Biochemist: The target is a UmuC domain-containing protein, with this sequence: MGLVDFSCFPRRSVLCVDAKSFFASVEAVRRGLDPLEAYIAVVSDARRAGAVVLASSPRVKSEYNIKTGNRLFEIPKRSPIMVVEPNKGQ

The starting design is a minibinder of 91 residues: SLIHRFVFKGRISDGETVELELKDSEEDARKVTVEEVVRVIAYNFKKLLKRRGLKVGPMEVRKLSDTRFEVTTIDEKGNPFIMNITEEVIN

A model of the two together, with the target as the first chain:
Amino acid sequence: MGLVDFSCFPRRSVLCVDAKSFFASVEAVRRGLDPLEAYIAVVSDARRAGAVVLASSPRVKSEYNIKTGNRLFEIPKRSPIMVVEPNKGQ
Amino acid sequence: SLIHRFVFKGRISDGETVELELKDSEEDARKVTVEEVVRVIAYNFKKLLKRRGLKVGPMEVRKLSDTRFEVTTIDEKGNPFIMNITEEVIN
């Protein structure tokens, strides 16, 4: 164990970041937001209530239990959650 | 046909090293800048620090070259944490 306790990350470990969390983080970064504090849900079609949530930020997952596979209509309307579509920032 | 993967190697200021592998779908990878990837990784580093009970300030990112970046932050006590990130593309 090193000087800082990173026991879940051995000295030469590899961390994998899948698309489910990565693209929510990208959308946060594009908007100048901290991905760990932002409330972002990436959905397939923001105009359709039945649209699938493709990715969500940590705050959205932990506080609202909205994650990949949820539907847009499950996102509380009176929440700080920013609903975005993928690749709209290009 | 493998999906493109990025490996970012980080060195924390206490000498411990970490390799961060970004595993993503190739469909959207072409539209994300290296600086955006580095900043996402920097915030994952912040997440690790927070899980260990450290409270740190903003992650400051400095580009050293096309493939090398330095991420710095400072905890409540003024202790600096530095991660040097190198981009590698793996087939």

What does the site look like?

Structural biologist: The binder's second strand pairs through backbone hydrogen bonds with a target strand carrying Ser13 and Leu15. The binder's second helix lies against a target helix that presents Phe22, Phe23, Ser25, Val26, Val29 and Arg30, a largely hydrophobic face. It also reaches a target loop where acidic Asp34 and Glu37 flank Pro35 and Leu36. All the structures and effects we discuss are computational predictions, evaluated at the interface, and none is measured.

Biochemist: Each trial edits the working design, meaning the best one so far. What happens with D24L, in the binder's second strand?

Structural biologist: The modelled interaction gets stronger, and Leu24 enters the working design. Asp24 only grazes the target's Phe22 and Phe23, whereas leucine rests against Phe22. A nonpolar side chain probably suits this aromatic patch better than a carboxylate, which is costly to take out of water. The binder also shifts, bringing its Lys31 against target Phe23. Its Glu19 loses a backbone hydrogen bond to target Leu15, and its Lys46 and Lys50 lose their salt bridges to target Asp34 and Glu37, so the gain comes despite some lost polar contacts.

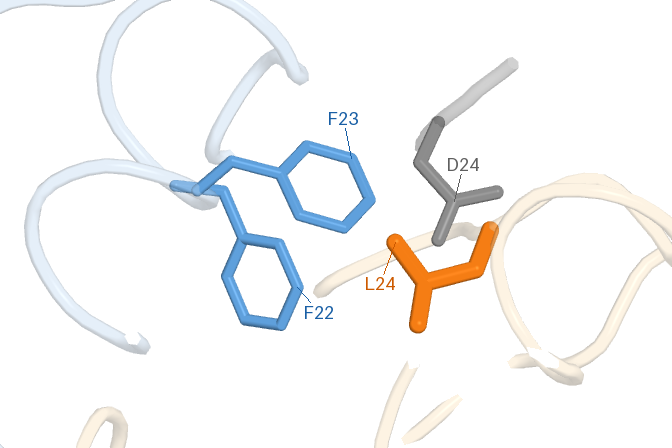
D24L beside target Phe22 and Phe23, with the old side chain in gray, the new one in orange and target residues in blue. In every panel, a dashed line is a polar contact in that particular model; the description keeps to bonds found in a majority of the models.

Biochemist: What about K31I, in the first helix?

Structural biologist: It is computed to be neutral, so Lys31 stays. Although the pose moves, isoleucine does what lysine does: it leans on target Phe23 while its backbone hydrogen-bonds to target Arg30. A bond made by the backbone need not depend on the side chain.

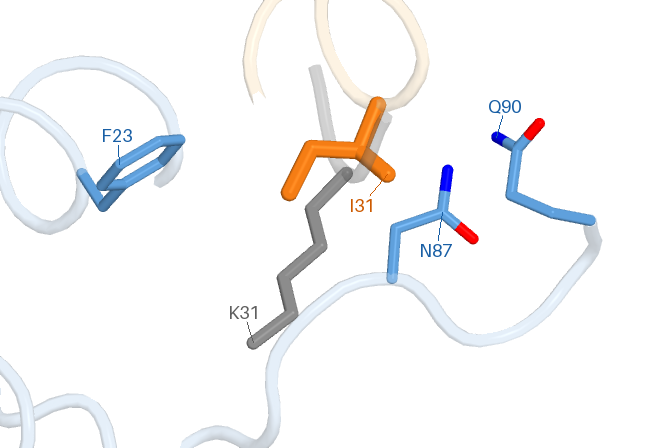
K31I with target Phe23, Asn87 and Gln90.

Biochemist: And E16D, in the second strand?

Structural biologist: The modelled interaction is about the same, and the edit is not kept. Glu16 lies against target Arg11. Aspartate has the same charge but is a carbon shorter, and in a shifted pose it merely brushes target Ser13. That suggests the contact with target Arg11 contributes little here.

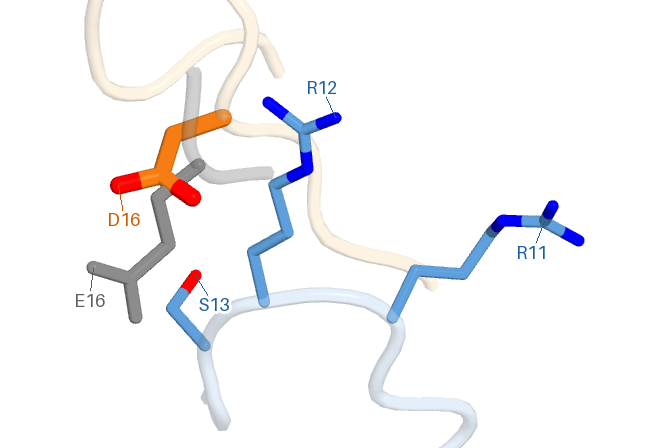
E16D near target Arg11, Arg12 and Ser13.

Biochemist: How does V40F, in the second helix, fare?

Structural biologist: It is computed to be highly unfavorable, so valine remains. Val40 nestles among the target's Phe22, Ser25 and Val26. With phenylalanine there, the binder cannot be placed reliably, so there are no new contacts to describe. The likely reason is size: where the helices meet closely, a benzyl group may not fit, however hydrophobic its surroundings.

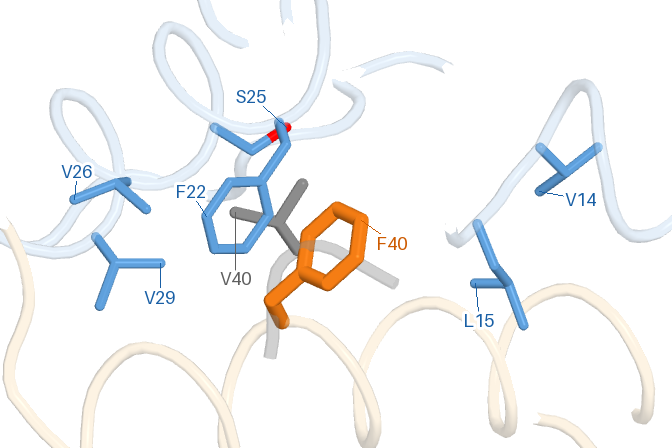
V40F with target residues including Phe22, Ser25, Val26 and Val29.

Biochemist: Back in the second strand, what does L24M do?

Structural biologist: The prediction hardly changes, and Leu24 is retained. Methionine covers target Phe22 as leucine does. Taken with the aspartate comparison, this suggests that the position benefits from a hydrophobic side chain without requiring leucine's branched shape.

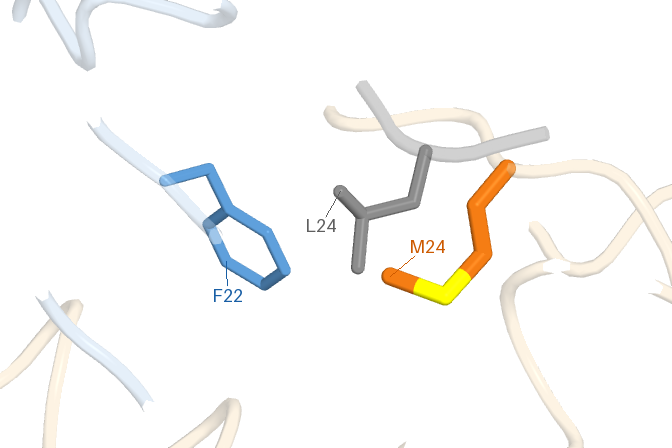
L24M next to target Phe22.

Biochemist: What comes of K31P?

Structural biologist: This trial is computed to be neutral, leaving the working design as it is. Proline preserves both the contact with target Phe23 and the backbone hydrogen bond to target Arg30. It has no amide hydrogen to donate, but its carbonyl can still accept a bond. The binder's Lys46 also regains its salt bridge with target Asp34, with no clear benefit.

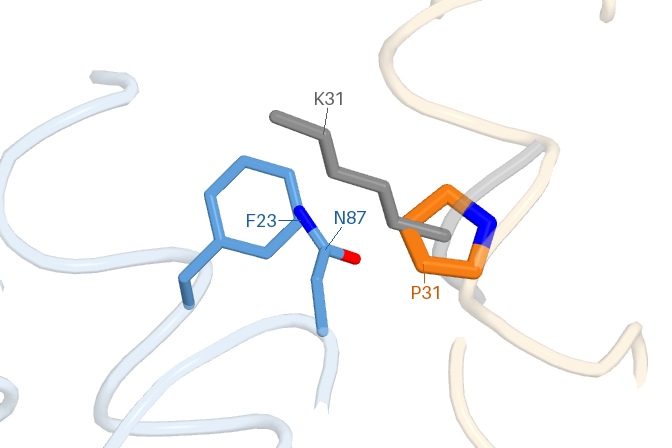
K31P with target Phe23 and Asn87.

Biochemist: R11E reverses a charge in the binder's first strand. What is the result?

Structural biologist: The modelled interaction holds level, and the binder keeps its arginine. Neither side chain has a persistent contact with the target, which probably explains why the reversal is tolerated. Elsewhere, binder Leu20 and Asn44 come against target Val17, without changing the outcome.

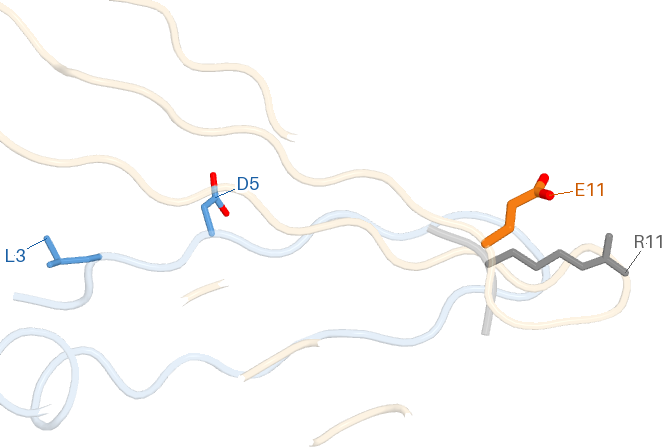
The binder's R11E edit with target Leu3 and Asp5.

Biochemist: And K31R?

Structural biologist: It makes no appreciable computed difference and is set aside. Like lysine, arginine lies along target Phe23 and bonds through its backbone to target Arg30. The pose adjusts and binder Leu20 picks up target Phe6, but the long, positively charged side chains seem interchangeable here.

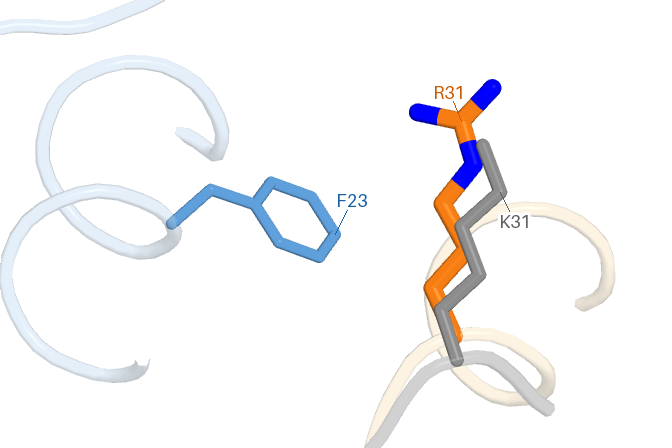
K31R beside target Phe23.

Biochemist: What about I82L, in the fifth strand?

Structural biologist: The edit is computed to be neutral, so Ile82 stays. Neither isomer engages the target consistently, and moving a methyl branch at such a position would be expected to do little at the interface.

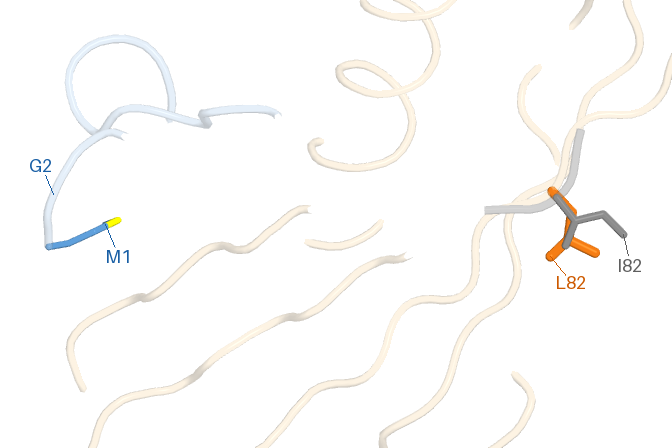
I82L with target Met1 and Gly2.

Biochemist: V32K sits in the loop between the binder's helices. How does it turn out?

Structural biologist: The modelled interaction gets much weaker, and the edit is dropped. In the working design, Val32 fits against target Phe22, Phe23 and Val26. The lysine variant yields no trustworthy arrangement of the complex. My inference is that a long, charged side chain is poorly accommodated in this nonpolar cluster, where its amino group would give up water without finding a partner.

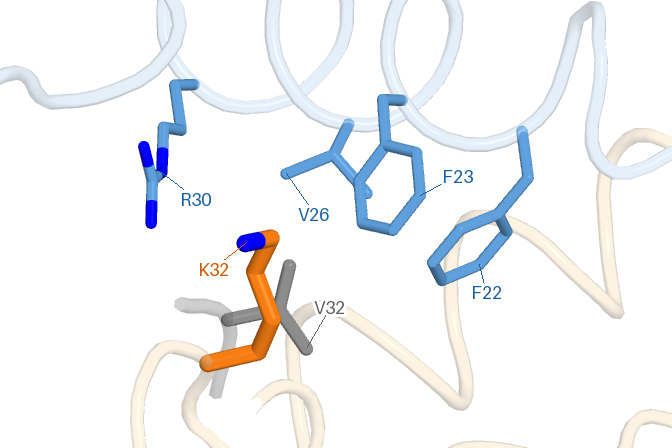
V32K with target Phe22, Phe23, Val26 and Arg30.

Biochemist: What does E16Y do?

Structural biologist: The predicted strength is essentially unchanged, and Glu16 remains. Tyrosine rests on target Arg11, as glutamate does. Since a neutral aromatic ring and a shorter acid both serve about as well, neither charge nor size appears decisive at this position.

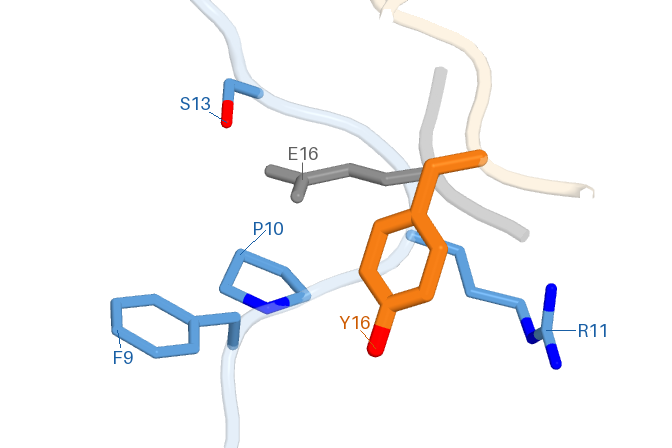
E16Y with target Phe9, Pro10, Arg11 and Ser13.

Biochemist: And K47H, in the second helix?

Structural biologist: It is computed to be strongly favorable, and His47 joins Leu24 in the working design. Lys47 contacts only target Leu36. Histidine keeps that contact, adds packing against target Asp34 and Glu37, and hydrogen-bonds to Asp34. Its compact ring offers both a flat surface and a hydrogen-bond donor, which plausibly suits this partly acidic, partly nonpolar loop better than a flexible lysine does. The binder also resettles, so that its Val18 and Leu48 meet target Leu15 and its Tyr43 meets target Val29. Some of the gain may come from that wider fit.

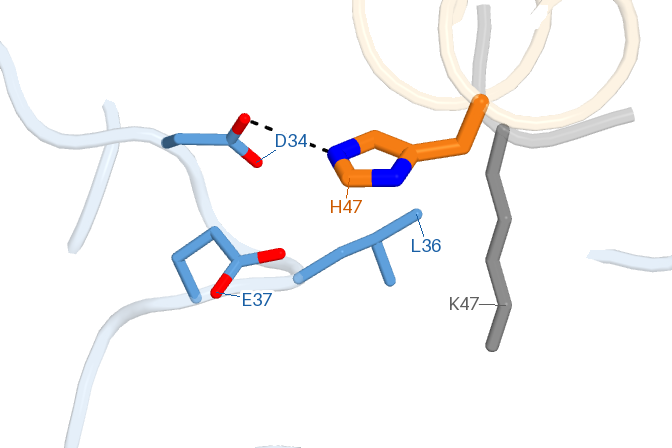
K47H with target Asp34, Leu36 and Glu37.

Biochemist: In the same helix, what happens with R39L?

Structural biologist: The modelled interaction is neither stronger nor weaker, so Arg39 is kept. Both residues lie against target Val29. Arginine probably makes that contact with the hydrocarbon part of its side chain, a job leucine can do equally well.

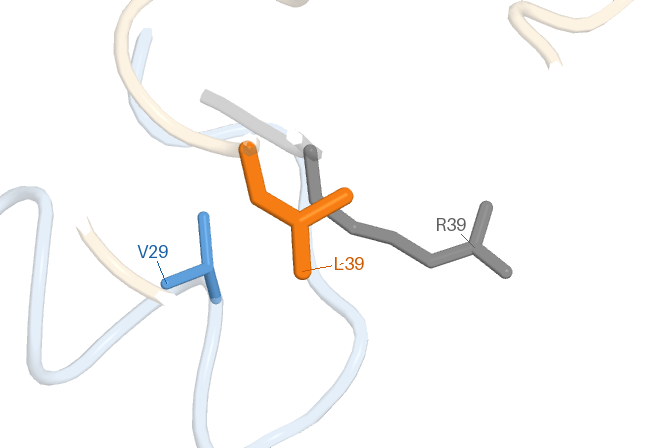
R39L beside target Val29.

Biochemist: How about K31T?

Structural biologist: It comes out about even in the predictions and is not carried forward. Threonine retains the backbone hydrogen bond to target Arg30 but gives up the packing on target Phe23. Binder Val37 gains contact with target Phe22, while binder Val18 and Leu48 come away from target Leu15, and binder Glu16 loses a hydrogen bond to target Ser13. Lysine, isoleucine, proline, arginine and threonine all share the backbone bond at position 31, and the side chain seems to matter little.

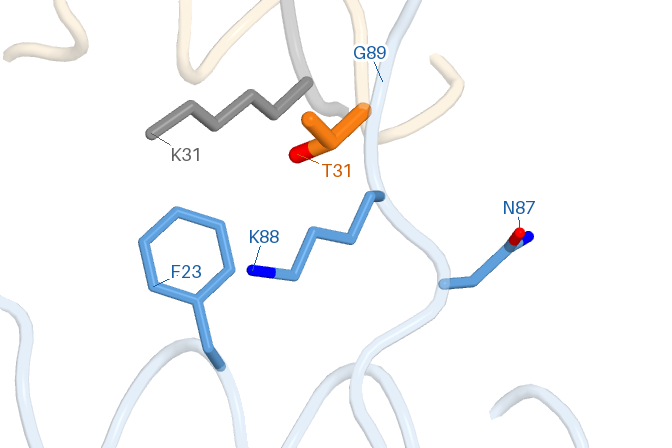
K31T with target Phe23, Asn87, Lys88 and Gly89.

Biochemist: What is the outcome of V40A?

Structural biologist: The modelled interaction gets far weaker, and Val40 stays. In the working design, valine touches target Phe22, Ser25, Val26 and Val29, whereas alanine reaches only Phe22 and Ser25. As the pose shifts, binder Leu24 leaves target Phe22, binder Arg39 leaves target Val29, and binder Glu16 loses its bond to target Ser13. Binder Glu21 gains backbone hydrogen bonds to target Leu15 and Val17, and binder Leu22 meets that same Val17, but these do not compensate. With phenylalanine also faring badly, the position appears to need a close match in size.

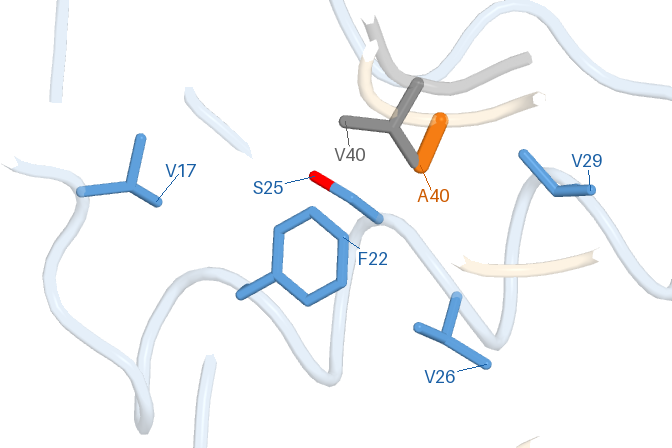
V40A with target Val17, Phe22, Ser25, Val26 and Val29.

Biochemist: And R5K, in the first strand?

Structural biologist: The computed effect is negligible, so Arg5 remains. The edit conserves the positive charge, and neither residue forms a lasting contact with the target.

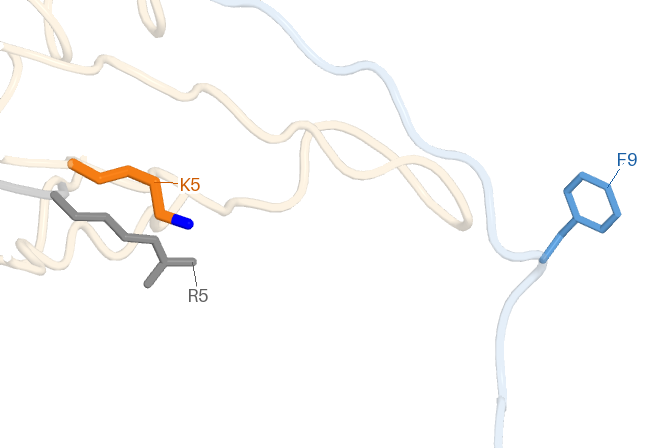
R5K with target Phe9.

Biochemist: What does L20G, in the second strand, do?

Structural biologist: It is computed to be favorable, and Gly20 goes into the working design. Leu20 lies against target Leu15, Cys16 and Val17, while glycine scarcely reaches Leu15. Elsewhere, binder Val37 gains contact with target Phe22. The contacts do not readily explain why removing a packed side chain helps. Perhaps the extra room or backbone freedom lets neighboring residues settle better, but that is conjecture.

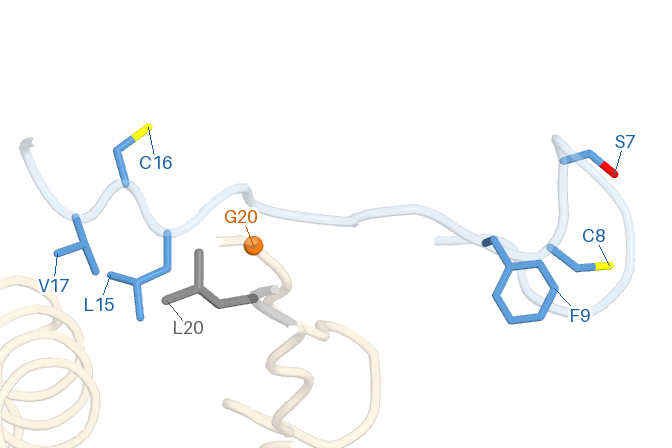
L20G with target residues including Leu15, Cys16 and Val17.

Biochemist: Which design ranks best overall?

Structural biologist: The one combining D24L, K47H and L20G, whose modelled interaction is far stronger than the starting design's and whose interface is confidently predicted. Its sequence is: SLIHRFVFKGRISDGETVEGELKLSEEDARKVTVEEVVRVIAYNFKHLLKRRGLKVGPMEVRKLSDTRFEVTTIDEKGNPFIMNITEEVIN

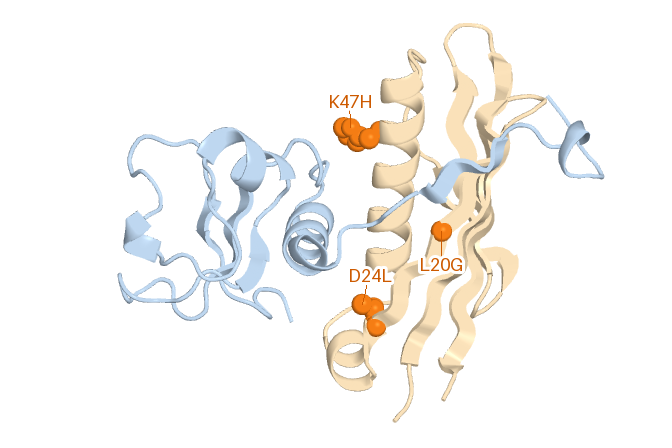
The whole final complex, with the target in pale blue, the binder in pale orange and the side chains that differ from the start as orange spheres.

Biochemist: So what does this target want from a binder?

Structural biologist: The predictions favor well-fitted hydrophobic residues over the target's Phe22, Phe23 and Val26. That means valine at binder positions 32 and 40, and leucine or methionine at 24. At the target loop around Asp34, they favor histidine over lysine at binder position 47, where it both packs and hydrogen-bonds.

Along the strand, the best design pairs the backbone of its Thr17 and Glu19 with target Arg11, Ser13 and Leu15, and glycine is preferred to leucine at binder position 20. The binder's Glu36 forms a salt bridge with target Arg30 and its Tyr43 lies against target Val29, Asp34 and Pro35, though no trial tests either position. Binder positions 5, 11, 16, 31, 39 and 82 tolerate the edits tried without benefiting from them.

On this evidence, the things to avoid in the binder are charged residues facing the aromatic patch, such as aspartate at 24 or lysine at 32, and a side chain at 40 as large as phenylalanine or as small as alanine.